Student: The target is a GNAT family acetyltransferase from Tritrichomonadida, with this sequence: MSAAKDPVSFGPVDKSTVGLLKIIHRELLPVHYTENIYELIKQGQQAKGELAFYNNDTAVGEICYRLEDVDGVKKLYIMTLGVLTTYQRMGIATKLVNHALENANDATEVYLHVHVENEKAMKFYEKLGFKKGDLIEKYYKSLENGNAYVFSRPIKVE

The starting binder is a nanobody, numbered sequentially like the target: QVQLVESGGGLVQPGGSLRLSCAASGFNIAFYAMGWYRQAPGKQRELVARFIEFESPEYADSVKGRFTISGDNAKNTVYLQMNSLKPEDTAVYYCNALELGPGPGPDGPEYWGQGTQVTVSS

Folding the sequences together gives this model.
Amino acid sequence: MSAAKDPVSFGPVDKSTVGLLKIIHRELLPVHYTENIYELIKQGQQAKGELAFYNNDTAVGEICYRLEDVDGVKKLYIMTLGVLTTYQRMGIATKLVNHALENANDATEVYLHVHVENEKAMKFYEKLGFKKGDLIEKYYKSLENGNAYVFSRPIKVE
Amino acid sequence: QVQLVESGGGLVQPGGSLRLSCAASGFNIAFYAMGWYRQAPGKQRELVARFIEFESPEYADSVKGRFTISGDNAKNTVYLQMNSLKPEDTAVYYCNALELGPGPGPDGPEYWGQGTQVTVSS
């Protein structure tokens, strides 16, 4: 079952791999999660993480997400999504989103916030069927322009 | 819709106790720095206690040893146990939630409750 045509594999964030997640976040994110958030992801109950590996060796991408129950509506919230620059344009980010959706249980919607200036992210999520929703003013309180859009998509098409 | 609903305030004699509750809806408190602030008439709002899951709570010096903050994830509620109350603890107490970063940004939104009055008077 050696599949040379897809060199990308996936595994969960847990005690043994949370360090790899931190390395990717340090490379890609302008800010850092506090240790309590990494503890939540490591435990895998209230938050979950998935890593993408190239050639079953190098961790090259991540998605972190949580399952929410908002007024009886079950939703999946994407906390972070990132792929190391060298490994972009190989469909890894799309596969990571699909892995999160496969773990969505009975959630009927996936959503996230995207900064109004992040056109690359907005185009990516639109191509995945997300729709730009409400503008949330001053969502990021520490930024001069902290506005964000909600992006959302149904998980099942009926 | 995010809501923070405080309860448990009231009138109490010096040396008495009260327990404040802050029931959160619309978000999971595990991902937030949950706090209690207070504001006495004519004074600035001040931090009383801060709770972050898996971290030691933080307290204002004036309440250390008398107040205890705790969280109950199953009820999505944060509590402030206030013992040995003094007249200077008289204030409106506000629940606060600040989403812990990164995000996709340095920090997320901040929410406030409507407040609950605590009056310590003989």
């Amino acid at each position: 079952m050696s599949a040379a045509k897809d060199p990308v594999s996936f595994g969960p964030v847990d005690k043994s791999t949370v360090g790899l997640l931190k390395i990717i976040h340090r490379e890609l994110l302008p800010v850092h999660y506090t240790e309590n958030i990494y503890e939540l992801i490591k435990q895998g109950q209230q938050a979950k993480g998935e890593l993408a590996f190239y050639n079953n060796d190098t961790a090259v991408g991540e998605i972190c997400y949580r399952l929410e129950d908002v007024d009886g509506v079950k939703k999946l919230y994407i906390m972070t999504l990132g792929v190391l620059t060298t490994y972009q344009r190989m469909g890894i980010a799309t596969k990571l989103v699909n892995h999160a959706l496969e773990n969505a249980n009975d959630a009927t919607e996936v959503y996230l916030h995207v900064h109004v200036e992040n056109e690359k992210a907005m185009k990516f999520y639109e191509k995945l069927g997300f729709k730009k929703g409400d503008l949330i003013e001053k969502y990021y309180k520490s930024l001069e322009n902290g506005n964000a859009y909600v992006f959302s998509r149904p998980i099942k098409v009926e | 819709q995010v809501q923070l609903v405080e309860s448990g305030g009231g009138l109490v004699q010096p040396g008495g106790s009260l327990r404040l509750s802050c029931a959160a809806s619309g978000f999971n408190i595990a991902f937030y720095a949950m706090g209690w602030y207070r504001q006495a008439p004519g004074k600035q709002r001040e931090l009383v206690a801060r709770f972050i899951e898996f971290e030691s709570p933080e307290y204002a010096d004036s309440v250390k040893g008398r107040f205890t903050i705790s969280g109950d994830n199953a009820k999505n509620t944060v509590y402030l146990q206030m013992n040995s109350l003094k007249p200077e603890d008289t204030a409106v107490y506000y629940c606060n939630a600040l989403e812990l970063g990164p995000g996709p940004g340095p920090d997320g939104p901040e929410y406030w409750g409507q407040g609950t009055q605590v009056t310590v008077s003989s």

Tutor: All structures here, and the effects of every sequence change, are computed predictions rather than measurements.

Student: What is the expected affinity change for the binder's Phe54Tyr + Pro106Arg candidate?

Tutor: A predicted increase. In CDR2, Phe54 lies against the target's helical Glu39, Leu40 and Gln43. Tyrosine keeps the ring, adds a hydroxyl that may suit this partly polar surface, and contacts Asn36, Glu39 and Leu40. In CDR3, Pro106 grazes the target's Val31 and Ser142, while arginine finds no lasting partner. Neither replacement can be credited alone, and both enter the parent sequence.

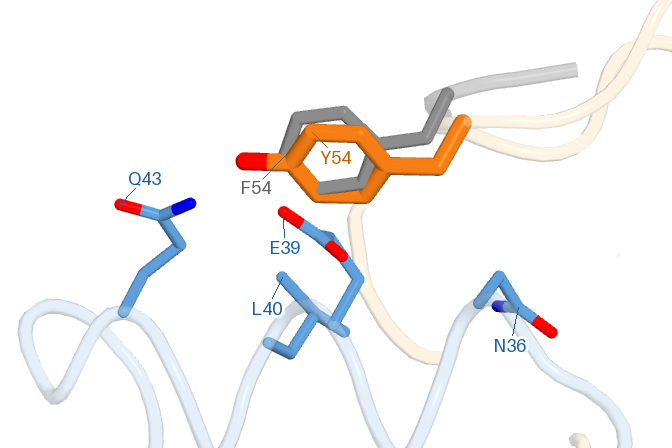
Phe54Tyr, with the old side chain in gray, the new in orange, and target Asn36, Glu39, Leu40 and Gln43 in blue. Here and below, any dashes link polar atoms that lie close in one sampled model; the text goes by what most predictions agree on, which may be fewer bonds.

Student: How is the computed favourability of binding affected by Phe31Tyr?

Tutor: It goes down sharply. Phe31, in CDR1, nestles among the target's Leu40, Gln46, Ala47, Arg66 and Met79. With tyrosine, no reliable arrangement of the complex emerges. The pocket may lack room or a hydrogen-bond partner for the hydroxyl, and Phe31 stays.

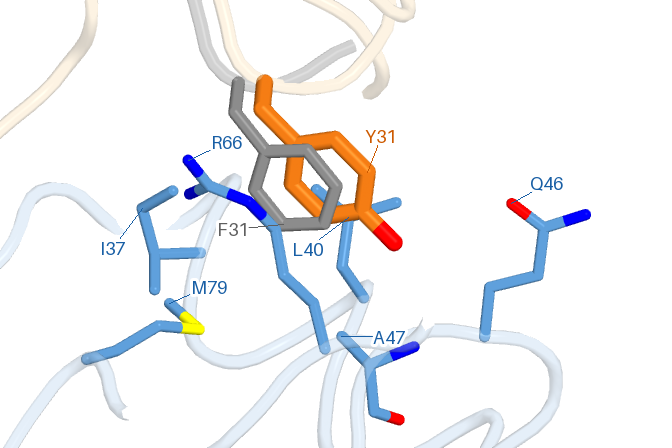
Phe31Tyr beside target Leu40, Gln46, Ala47, Arg66 and Met79.

Student: Would Asp107Gly leave the nanobody binding any differently from the parent sequence?

Tutor: No, essentially no differently, as modelled. Asp107, in CDR3, rests on the target's Tyr140 to Ser142 loop, hydrogen bonding to Ser142 and the backbone of Lys141 and Ser142. Glycine only brushes that loop, but the binder's Arg106 gains contact with Tyr140, which may compensate. The parent sequence is unchanged.

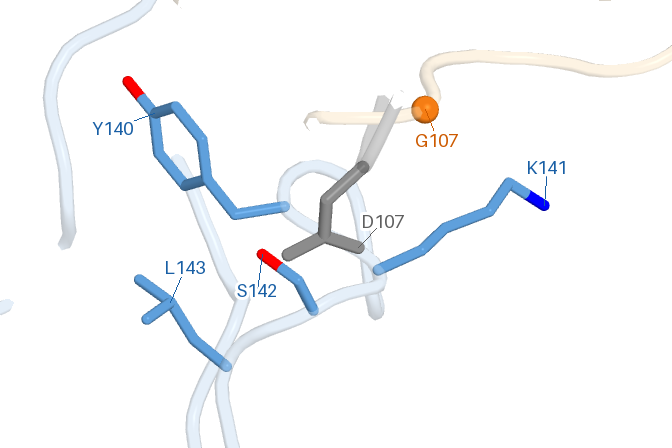
Asp107Gly beside target Tyr140, Lys141, Ser142 and Leu143.

Student: True or false: Ala33Gln + Asp107Tyr is predicted to favor binding over the parent sequence.

Tutor: False; it is predicted to disfavor binding. Binder position 33 has no stable target contact either way. Tyr107 bonds to the target's Lys141 and Ser142 through its backbone, without aspartate's side-chain bonds. The binder's Arg106 gains the target's Val31, while its Glu55 loses Asn36. Either replacement could be responsible, and neither is kept.

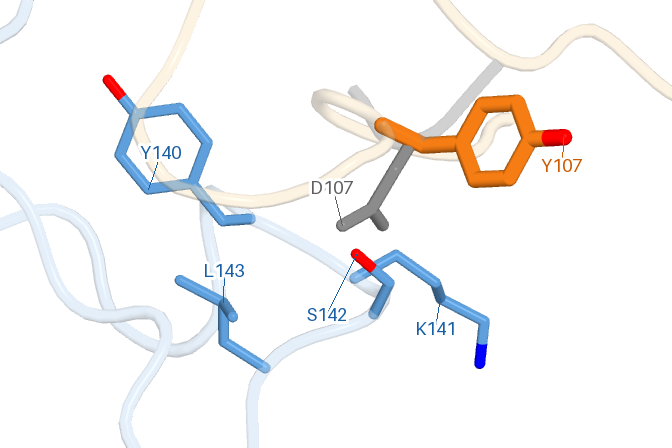
Asp107Tyr beside target Tyr140, Lys141, Ser142 and Leu143.

Student: Rate Glu55Leu for predicted binding: helps, hurts, or neutral?

Tutor: It hurts badly. Glu55, in CDR2, sits against the target's helical Asn36, and the leucine candidate cannot be placed with any certainty. That one contact hardly explains so large a loss, though a greasy side chain may be a poor neighbour for this polar spot. Glu55 remains.

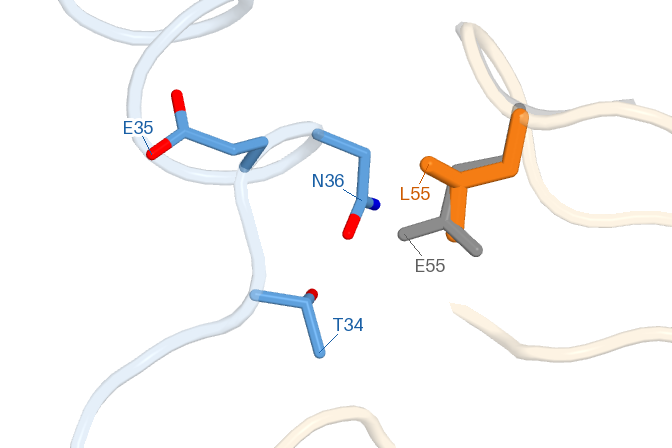
Glu55Leu, laid onto the earlier design's pose, near target Thr34, Glu35 and Asn36.

Student: What affinity change is expected from Tyr54Gly?

Tutor: A predicted decrease, so tyrosine stays. Its ring covers the target's Asn36, Glu39 and Leu40, and with glycine the binder's position becomes uncertain. Removing the side chain presumably uncovers that helix face and loosens CDR2.

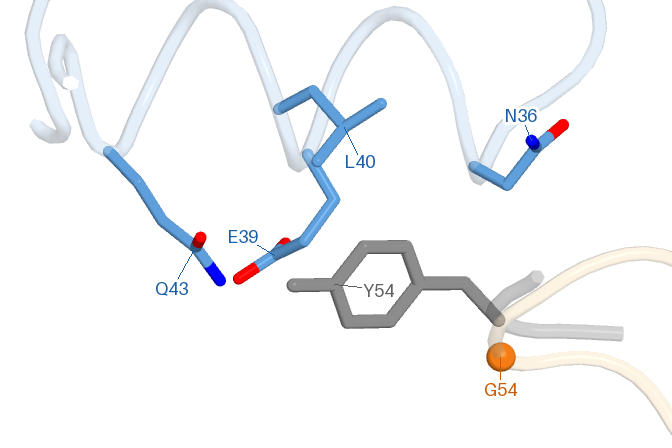
Tyr54Gly beside target Asn36, Glu39, Leu40 and Gln43.

Student: What does Phe31Leu do to the computed favourability of binding?

Tutor: It goes down. Of phenylalanine's partners in the target pocket, leucine retains only Arg66. The binder's Asn28 and Ala30 settle against the target's Gln46, but Asn28 loses its hydrogen bond there. Hydrophobicity alone seems insufficient without the ring's breadth, and the replacement is dropped.

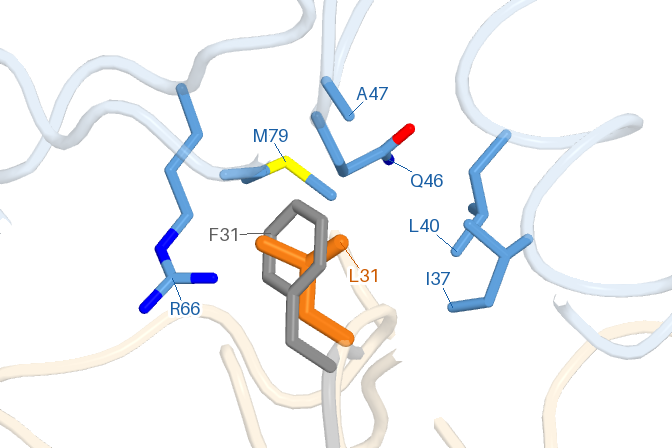
Phe31Leu beside target Leu40, Gln46, Ala47, Arg66 and Met79.

Student: Would Tyr54Lys be expected to bind any differently from the parent sequence?

Tutor: Yes, more weakly. Lysine touches the target's Glu39 but gives up Asn36 and Leu40. The binder's Glu55 also loses Asn36, although Phe31 picks up Ile37. An opposite charge beside Glu39 apparently cannot make up for the ring's coverage, so Tyr54 remains.

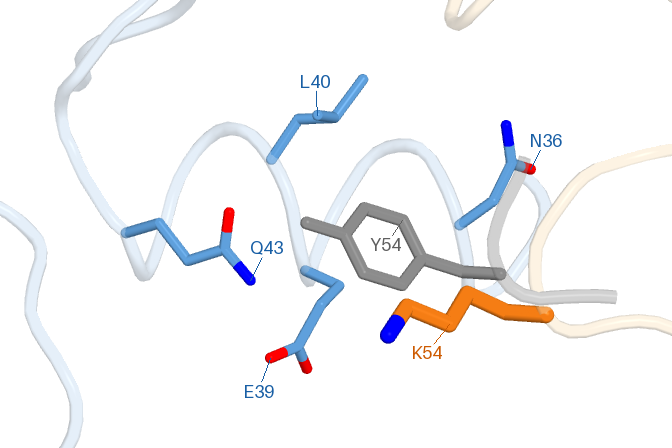
Tyr54Lys beside target Asn36, Glu39, Leu40 and Gln43.

Student: True or false: relative to the parent sequence, Gly103Ser would favor modelled binding.

Tutor: False; predicted binding is essentially unaffected. This CDR3 residue skims the target's Val31 as glycine and Tyr33 as serine. The binder's Tyr54 loses Asn36 and its Pro102 loses Tyr33, at no evident cost. A small side chain seems tolerated here, but it is not adopted.

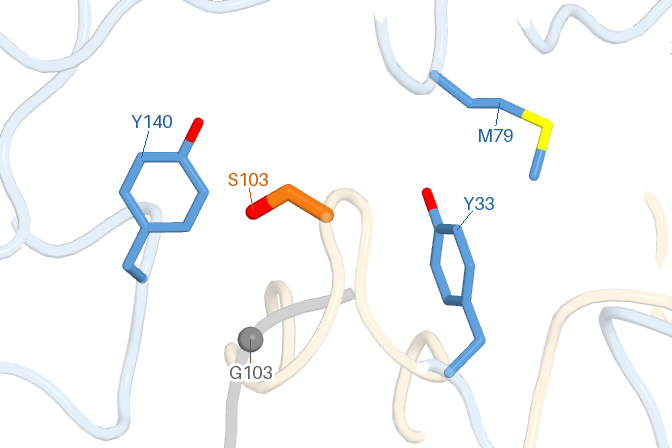
Gly103Ser, with the old binder laid onto the new pose, near target Tyr33, Met79 and Tyr140.

Student: How would you rate Phe31Leu + Asp107Thr for predicted binding?

Tutor: It hurts greatly, leaving no dependable model of the complex. The pair removes the ring from the target's Leu40 and Met79 pocket and the carboxylate from beside Ser142. Leucine is already unfavourable alone, and threonine may add to that, but its separate effect is unknown. Neither is kept.

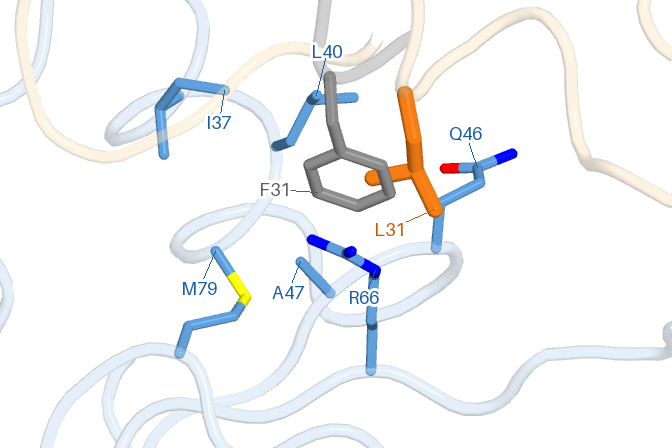
Phe31Leu beside target Leu40, Gln46, Ala47, Arg66 and Met79.

Student: What is the expected affinity change for Glu110Asp?

Tutor: None to speak of. Glu110, in CDR3, leans on the target's Lys141 and forms a salt bridge with it. The shorter aspartate loses the packing but keeps the bridge, suggesting that charge matters more than length here. The parent sequence keeps glutamate.

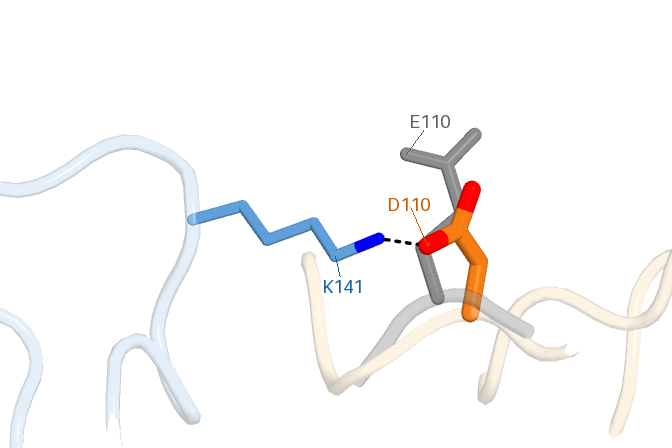
Glu110Asp beside target Lys141.

Student: How does the computed favourability of binding respond to Phe31Tyr + Gly108Thr?

Tutor: It drops steeply, and the binder has no trustworthy placement. Gly108, in CDR3, only lightly meets the target's Tyr139 and Lys141. Tyrosine in Phe31's pocket does comparable harm alone, so this says little about threonine. Both are discarded.

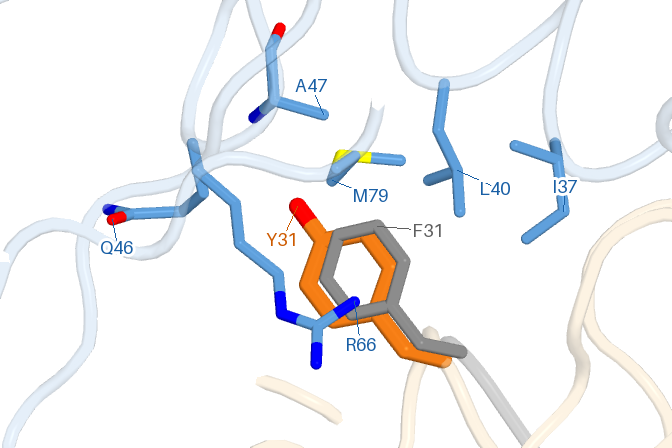
Phe31Tyr beside target Leu40, Gln46, Ala47, Arg66 and Met79.

Student: Would Phe31Thr change how the nanobody is predicted to bind?

Tutor: Yes, it is expected to bind much more weakly, with no well-defined arrangement. Small, polar threonine probably cannot span the target pocket from Leu40 to Met79. Together with leucine and tyrosine, this suggests a close fit to phenylalanine, which stays.

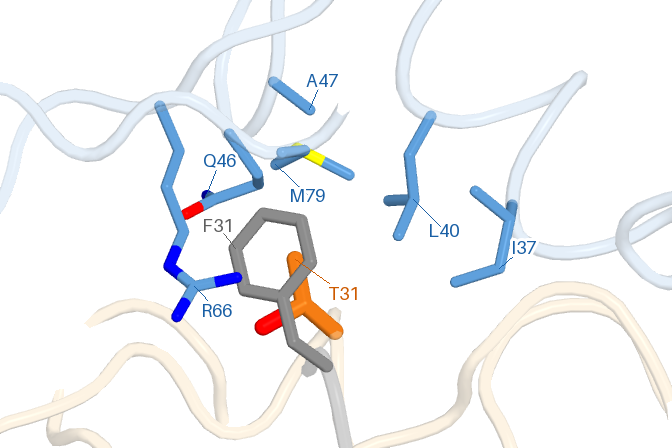
Phe31Thr beside target Leu40, Gln46, Ala47, Arg66 and Met79.

Student: True or false: Leu98Thr + Pro102Met would favor predicted binding.

Tutor: False; it is about the same. In CDR3, Leu98 just reaches the target's Lys141, and threonine holds no contact. Pro102 rests on the target's Tyr33, while methionine spreads across Leu29, Val31, His32 and Tyr33. The extra contact brings no net gain, though the two replacements could offset each other. Neither is carried forward.

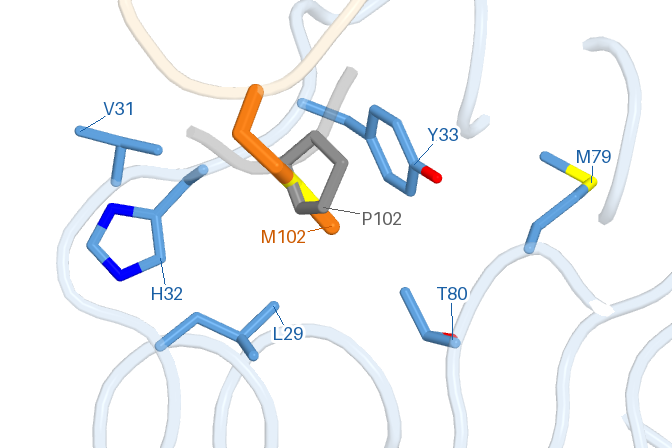
Pro102Met beside target Leu29, Val31, His32 and Tyr33.

Student: Does Pro102Val help, hurt, or leave predicted binding as it is?

Tutor: It helps greatly. Valine lies against the target's Tyr139, where proline had Tyr33. In CDR2, Tyr54 gains a hydrogen bond to the target's Gln43, and Glu55 bonds to the backbone of Glu35 and Asn36. Exchanging proline's constrained ring for a compact hydrophobic branch may let CDR3 resettle and the whole binder seat better. Val102 joins the parent sequence.

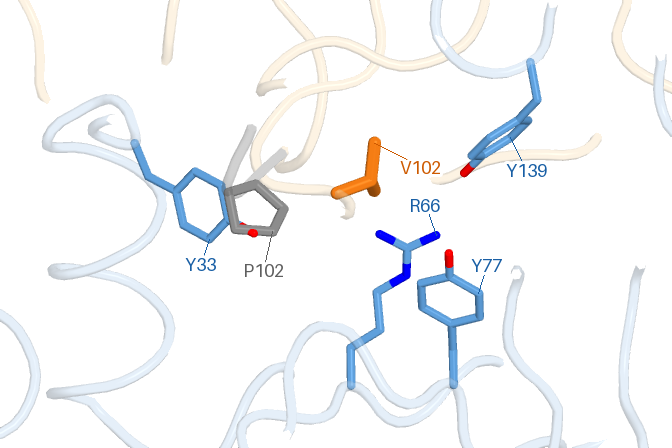
Pro102Val, with the old binder laid onto the new pose, near target Tyr33, Arg66, Tyr77 and Tyr139.

Student: What affinity change is expected if Tyr54Phe is made now?

Tutor: A large predicted decrease. Phenylalanine still covers the target's Asn36, Glu39 and Leu40, but the hydrogen bond to Gln43 disappears. CDR3 shifts too: Leu100 loses the target's Ile37, Pro104 loses Pro30, and the backbone bond to Tyr33 passes from Gly103 to Gly101. This isolates the hydroxyl, which seems to help position the binder in this parent sequence, so tyrosine stays.

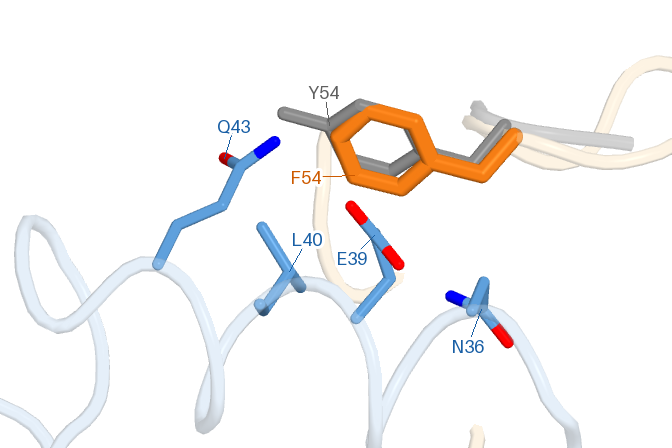
Tyr54Phe beside target Asn36, Glu39, Leu40 and Gln43.

Student: How is the computed favourability of binding affected by Glu99Trp + Arg106Tyr?

Tutor: It falls a long way, and no convincing complex is found. In the parent sequence, CDR3's Glu99 forms a salt bridge with the target's Arg66 and a hydrogen bond with Tyr139, while Arg106 touches Val31. Bulky, uncharged tryptophan cannot keep that bridge, a plausible cause, but the two effects cannot be separated. Both are set aside.

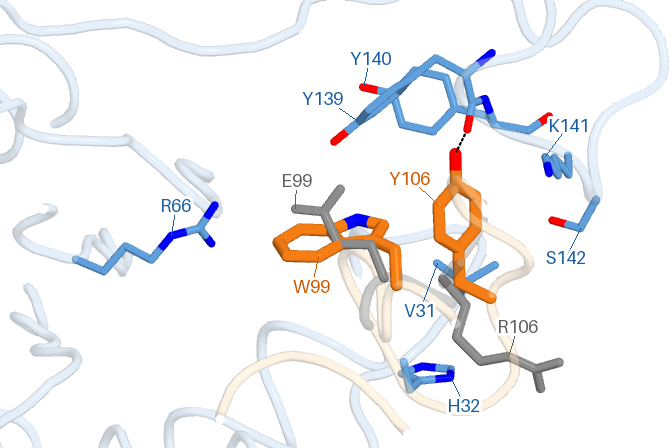
Glu99Trp + Arg106Tyr near target Val31, Arg66, Tyr139 and Ser142.

Student: Would Gly105Ser be expected to bind any differently from the parent sequence?

Tutor: Yes, more strongly. Gly105, in CDR3, makes only glancing contact with the target's Val31, Tyr140, Ser142 and Leu143. Serine rests on Tyr140 and hydrogen bonds to Ser142 and the backbone of Lys141 and Ser142. The binder's Asp107 gains a backbone bond to Ser142, while Glu110 loses its packing on Lys141 but retains the salt bridge. A small hydroxyl appears well suited to this loop's exposed backbone, and Ser105 is kept.

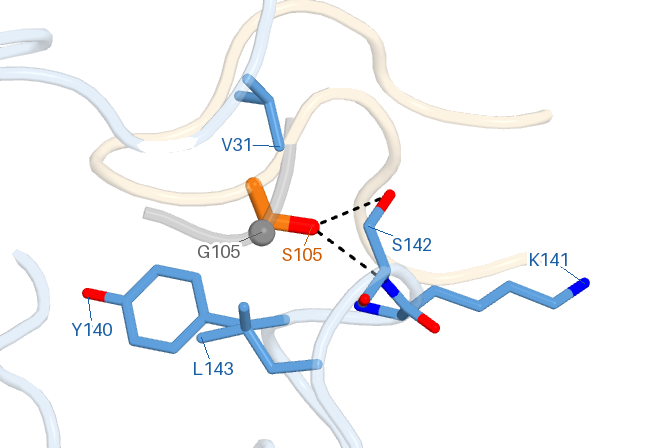
Gly105Ser beside target Val31, Tyr140, Lys141, Ser142 and Leu143.

Student: Which design comes out best overall?

Tutor: The one carrying Phe54Tyr + Pro102Val + Gly105Ser + Pro106Arg. Its interface is confidently modelled, and it is predicted to bind far better than the starting nanobody.

Its sequence is: QVQLVESGGGLVQPGGSLRLSCAASGFNIAFYAMGWYRQAPGKQRELVARFIEYESPEYADSVKGRFTISGDNAKNTVYLQMNSLKPEDTAVYYCNALELGVGPSRDGPEYWGQGTQVTVSS

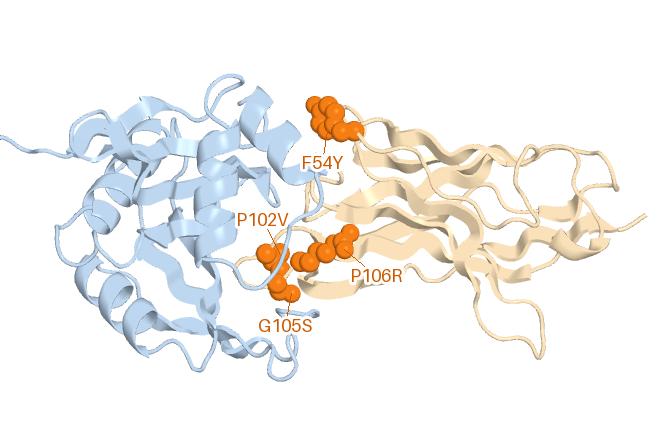
The whole final complex, with the target pale blue, the binder pale orange, and side chains that differ from the start as orange spheres.

Student: What does this target want from a binder?

Tutor: The predictions favor phenylalanine at binder position 31, filling the target pocket of Leu40, Gln46, Ala47, Arg66 and Met79. Along the target helix, they favor tyrosine at 54, offering both a ring and a hydroxyl near Gln43, and glutamate at 55, bonding to the backbone of Glu35 and Asn36.

In CDR3, they favor compact, hydrophobic valine at 102 against the target's Tyr139 and Tyr140, and serine at 105 for hydrogen bonds to Lys141 and Ser142. Acidic side chains at 99 and 110 meet the target's Arg66 and Lys141. Either acid serves at 110, while Glu99's importance rests on its contacts and one paired replacement. Glycine at 107 and serine at 103 are tolerated in an earlier parent sequence, and Arg106's own contribution is unresolved.

The predictions argue against shrinking or hydroxylating Phe31, removing Tyr54's ring or hydroxyl, and putting leucine at 55. They reward side chains matched in shape and hydrogen bonding to their site more than added contact alone.